Q: The target is the phosphopantetheine attachment site from Streptosporangiaceae: MSKDLSQEKVVEGLTGFVRERFLSGDGTGFDEHTPLLAWGILTSLNSAILLNHIAREYGVAVPMERVDEVSFRDVRSIAAMICESAETTA

The starting binder is this nanobody, numbered sequentially along its chain: EVQLVESGGGLVQPGGSLTLSCAASGFTFSSALMAWYRQAPGKKRELVAYILTVGTPYYMKSVKGRFTISRDNAKNSVYLQMNSLRAEDTAVYYCAADDYYRLRLYWGQGTLVTVSS

All structures and binding effects here are inferred by computation, not observed in experiments.

Compare the binder's Tyr58Asp mutant with the starting design: which is predicted to bind more tightly?

A: The starting design, which remains the working design. Its Tyr58, in CDR2, lies against target Leu51, Met64 and Val67 and hydrogen-bonds to the backbone of Val62. The mutant cannot be placed reliably on the target, but in this sequence the loss of the ring's nonpolar contacts probably goes uncompensated.

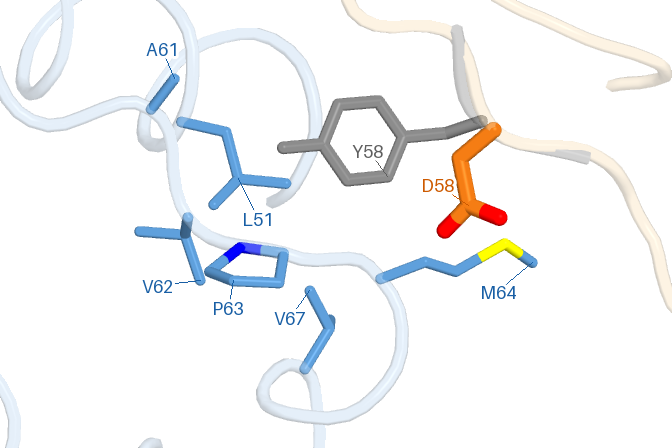
Tyr58Asp laid onto the starting pose near target Leu51, Val62, Met64 and Val67, with the old side chain gray, the new one orange and target residues blue. Each close-up shows one of several predicted models, with close polar atoms joined by dashes; a bond that most other predictions lack is treated as absent in the text.

Q: Is Leu103Lys tolerated without loss of predicted affinity?

A: Yes, and predicted affinity even improves greatly, so Lys103 enters the working design. Both leucine and lysine at this CDR3 position rest against target Arg21, so that contact does not explain the gain. One possibility is that lysine's positive tip suits the neighboring target Glu20.

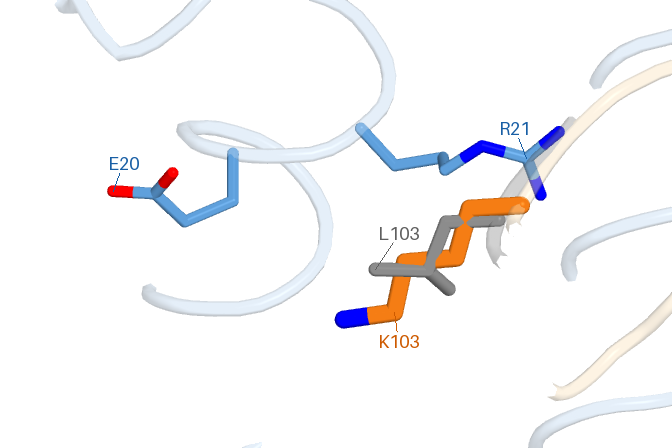
Leu103Lys beside target Glu20 and Arg21.

Q: Is Tyr100Gln likely to harm binding?

A: Yes, it is predicted to be harmful, and Tyr100 stays. This CDR3 tyrosine hydrogen-bonds to target His53 and lies against both His53 and Arg56. Glutamine touches and hydrogen-bonds to Arg56 but gives up His53, while binder Tyr101 loses its own hydrogen bond to Arg56. The new bond apparently does not repay those losses.

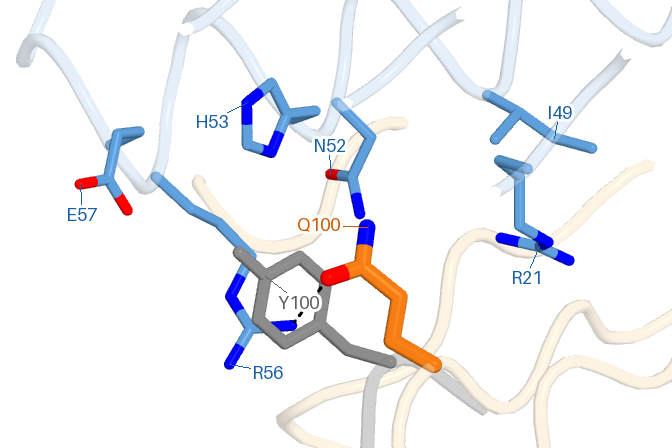
Tyr100Gln near target His53 and Arg56.

Q: Do Leu52Trp, Thr53Trp and Tyr59Phe together leave predicted affinity intact?

A: No, computed affinity drops sharply, and none is kept. In the working design's CDR2, Leu52 sits against target Leu51 and Asn52, Thr53 hydrogen-bonds to that asparagine, and Tyr59 only grazes target Met64. The mutant has no dependable modelled position. The tryptophans may crowd the target helix, though no single replacement can be blamed.

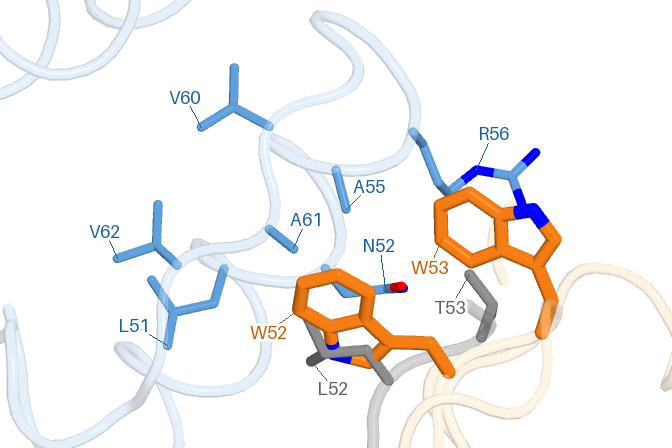
Leu52Trp and Thr53Trp near target Leu51, Asn52, Ala55 and Arg56.

Q: Explain briefly how Tyr50Met with Lys103Gln changes binding.

A: The pair severely erodes predicted binding and is dropped. Tyr50 in CDR2 covers target Ala48 and Leu51, while binder Lys103 leans on target Arg21. The mutant's contacts are uncertain, so the cost could come from losing the flat ring, the positive charge or both.

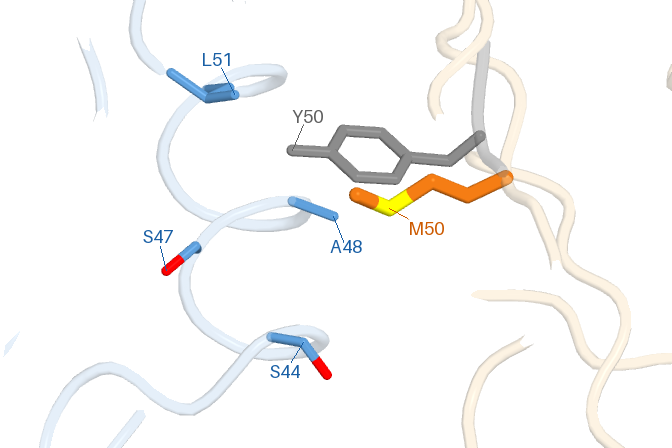
Tyr50Met near target Ala48 and Leu51.

Q: Compare the Tyr58Asn mutant with the working design: which is expected to bind more tightly?

A: The working design, by a wide predicted margin, so it stands. Asparagine is uncharged, yet like aspartate it gives no trustworthy complex. That suggests the difficulty in this background lies less in charge than in removing tyrosine's contacts with target Leu51, Val62, Met64 and Val67.

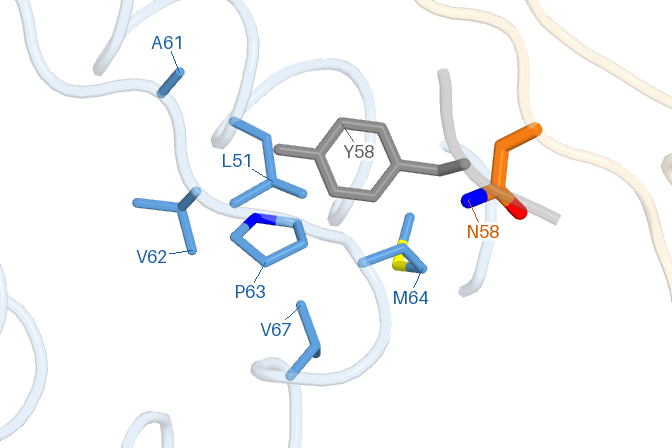
Tyr58Asn among target Leu51, Val62, Met64 and Val67.

Q: Are Ser31Asn and Leu105Val tolerated together without loss of predicted affinity?

A: Yes, modelled affinity even improves, and both join the working design. Position 31 in CDR1 only brushes target Arg56 before and after, and Val105 in CDR3 keeps leucine's contact with target Leu45. The gains appear elsewhere: framework Tyr37 now hydrogen-bonds to target Ser44 and the backbone of Leu45, and binder Thr53 meets Arg56. The smaller valine may let the binder settle closer, but its effect is not isolated.

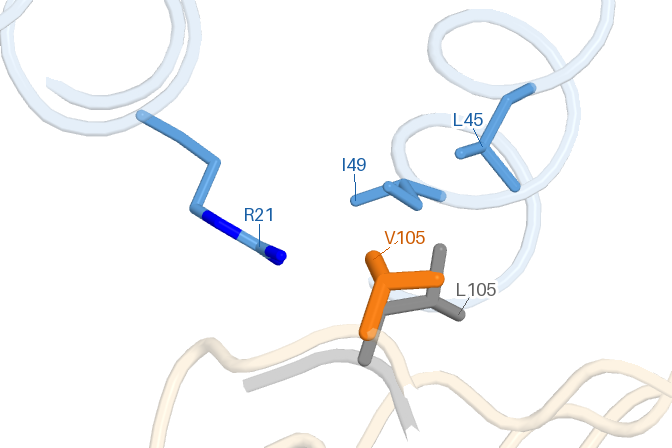
Leu105Val with target Arg21, Leu45 and Ile49.

Q: Is the combination of Leu33Val, Val54Pro and Tyr59Ala likely to harm binding?

A: Yes, the predicted harm is large, and the working design is unchanged. Leu33 in CDR1 nestles against target Ala48, Ile49 and Asn52. In CDR2, Val54 skims target Ala55, and Tyr59 now rests on target Met64. Shorter side chains could leave gaps and proline could distort the loop, but the mutant's placement is too uncertain to say.

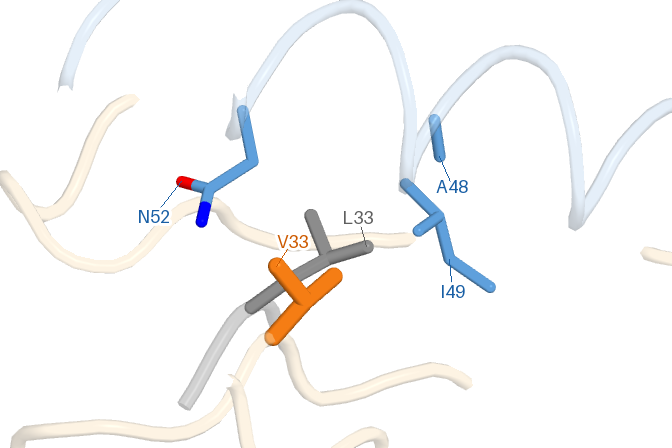
Leu33Val facing target Ala48, Ile49 and Asn52.

Q: Do Thr53Asp, Pro57Ala and Lys103Gln leave predicted affinity intact?

A: No, it drops in the prediction, so all are set aside. Binder Asp53 keeps threonine's hydrogen bonds to target Asn52 and trades a hydrogen bond to target Arg56 for a salt bridge. Position 57 in CDR2 has no lasting target contact either way, and Gln103 still touches target Arg21. These contacts do not explain the loss. Lysine's charge or proline's stiffness may matter.

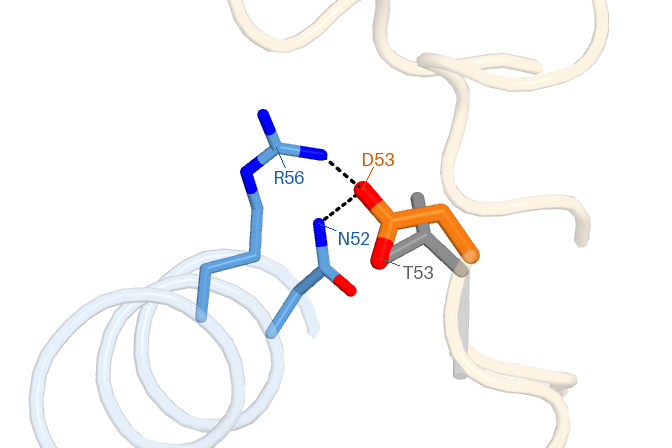
Thr53Asp beside target Asn52 and Arg56.

Q: How does Thr56Ser change binding?

A: It greatly weakens predicted binding and is not kept. Thr56 in CDR2 makes only glancing contact with target Ala61, and serine removes just a methyl group, yet no reliable complex emerges. So faint a contact does not account for this, although a branched side chain might help shape the loop.

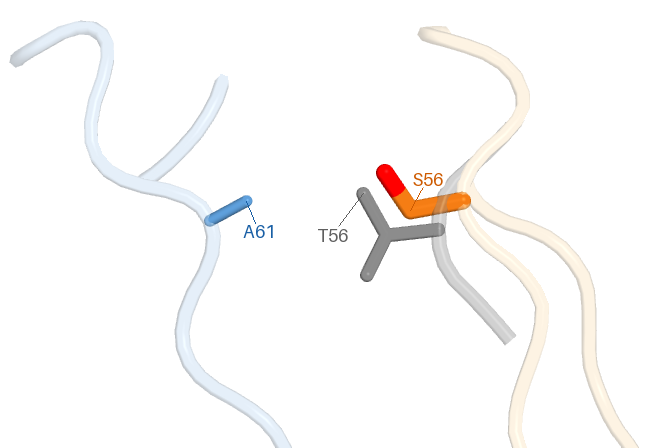
Thr56Ser next to target Ala61.

Q: Compare the current working design with its own Tyr58Asp mutant: which is predicted to bind more tightly?

A: Neither; they look equivalent, and the working design stays as it is. Asp58 exchanges tyrosine's contacts with target Leu51, Val62, Met64 and Val67 for a hydrogen bond to the Met64 backbone. Binder Tyr50 shifts from Leu51 to Met64, while binder Leu52 loses Leu51 and binder Lys64 loses Met64. The same replacement is unfavorable in the starting design, so its cost appears to depend on the rest of the binder.

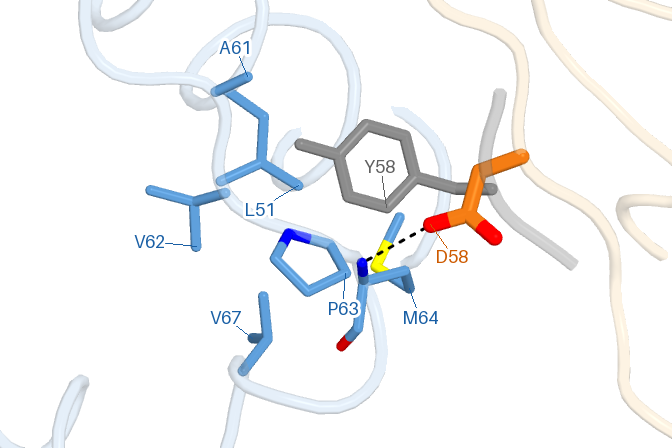
Tyr58Asp with target Leu51, Val62, Met64 and Val67.

Q: Is Asn31Asp tolerated without loss of predicted affinity?

A: Yes, with computed affinity about unchanged, so Asn31 remains. The binder's asparagine hardly reaches target Arg56, whereas aspartate forms a salt bridge with it. At an interface edge, such a pair may gain little over the interactions each charge already has with water.

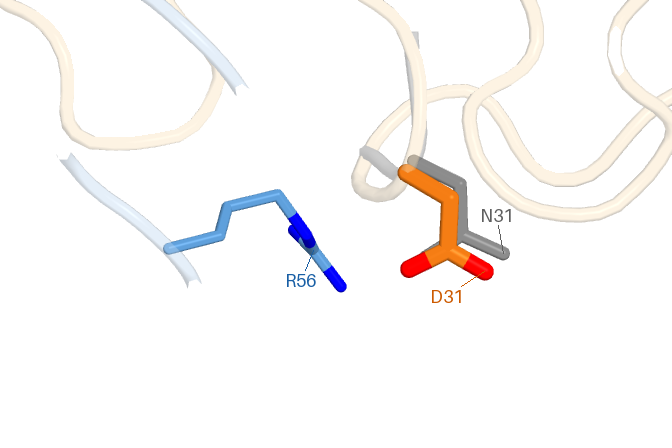
Asn31Asp beside target Arg56.

Q: Is Asp98Thr likely to harm binding?

A: Yes, it is predicted to be very harmful, and Asp98 is retained. This CDR3 aspartate forms a salt bridge with target Arg21 and touches target Ile49. The mutant cannot be positioned with confidence, but neutral threonine cannot supply the opposite charge, which plausibly contributes to the loss.

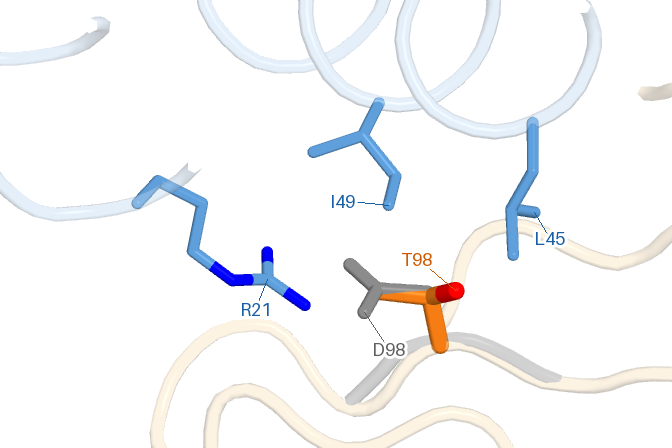
Asp98Thr laid onto the working design's pose, near target Arg21, Leu45 and Ile49.

Q: Does Leu52Phe leave predicted affinity intact?

A: No, modelled affinity falls steeply, so leucine stays. Binder Leu52 fits against target Leu51 and Asn52, and phenylalanine yields no convincing arrangement. A rigid aromatic ring may be too bulky beside this helix, which would also fit the earlier mutant containing Leu52Trp.

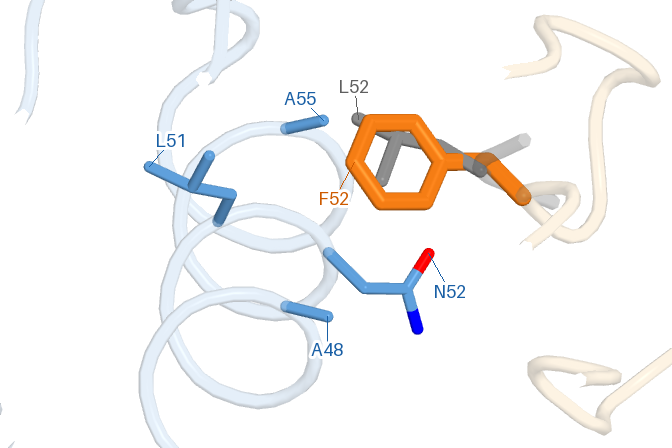
Leu52Phe near target Ala48, Leu51, Asn52 and Ala55.

Q: Explain briefly how Thr56Val, Tyr58Asp and Arg104Glu together change binding.

A: They boost predicted binding, and all enter the working design. Val56 keeps threonine's branched shape without the hydroxyl and makes fuller contact with target Ala61. Asp58 again swaps tyrosine's contacts for a hydrogen bond to the backbone of target Met64. Binder Tyr50 and Met60 now meet that methionine as binder Lys64 leaves it, and Tyr50 and Leu52 lose target Leu51.

Position 104 in CDR3 scarcely touches target Arg21 either way, though glutamate may ease repulsion. Since Tyr58Asp alone is neutral in this background, the gain probably involves one or both of the other replacements.

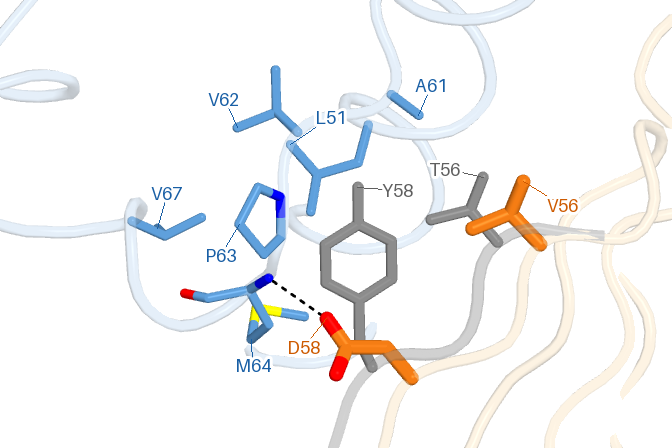
Tyr58Asp and Thr56Val near target Leu51, Ala61 and Met64.

Q: Compare a mutant carrying Leu33Val, Asp98Glu and Glu104Leu with the working design: which is expected to bind more tightly?

A: The working design is predicted to bind far more tightly, so it is kept. The mutant's binding geometry is unresolved. Valine may fall short of target Ala48, Ile49 and Asn52, and the longer glutamate may misalign the salt bridge to target Arg21. Leucine at 104 also removes a negative charge near that arginine. These effects cannot be separated.

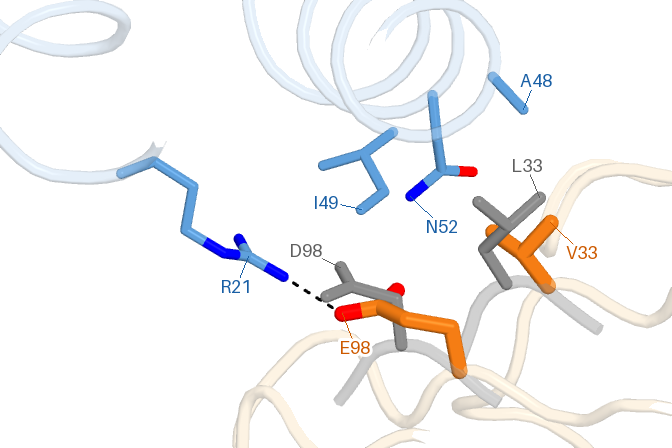
Leu33Val and Asp98Glu with target Arg21, Ala48, Ile49 and Asn52.

Q: Which design ranks best overall?

A: The one carrying Ser31Asn, Thr56Val, Tyr58Asp, Leu103Lys, Arg104Glu and Leu105Val. Its interface is modelled with confidence, and it is predicted to bind far better than the start: EVQLVESGGGLVQPGGSLTLSCAASGFTFSNALMAWYRQAPGKKRELVAYILTVGVPDYMKSVKGRFTISRDNAKNSVYLQMNSLRAEDTAVYYCAADDYYRKEVYWGQGTLVTVSS

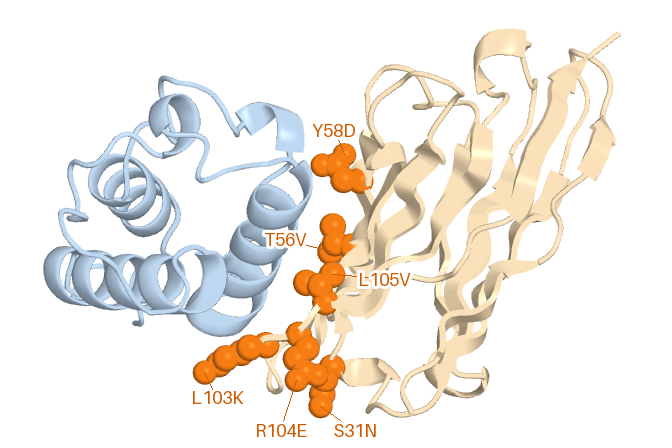
The whole final complex, with the target pale blue, the binder pale orange and the side chains that differ from the start as orange spheres.

Q: What does this target want from a binder?

A: The predictions favor closely fitted, largely nonpolar side chains along the target helix that includes Leu45, Ala48, Ile49 and Asn52. The binder supplies Leu33, Tyr50, Leu52 and Val105 there. Beside that helix, branched Val56 meets target Ala61, while Tyr50 and Met60 contact target Met64.

They also favor specific polar partners: binder Asp98 for target Arg21, Lys103 for a salt bridge with Glu20, Thr53 for Asn52 and Arg56, Tyr37 for Ser44 and the Leu45 backbone, and Tyr100 and Tyr101 for His53 and Arg56. Position 58 accepts aspartate in place of tyrosine only in the later backgrounds.

The predictions argue against aromatic bulk at binder position 52, serine at 56, asparagine at 58, threonine at 98 and glutamine at 100. Valine at 33 and glutamine at 103 are suspect too, though seen only alongside other replacements. An added salt bridge to target Arg56 is not by itself a reason to expect tighter binding.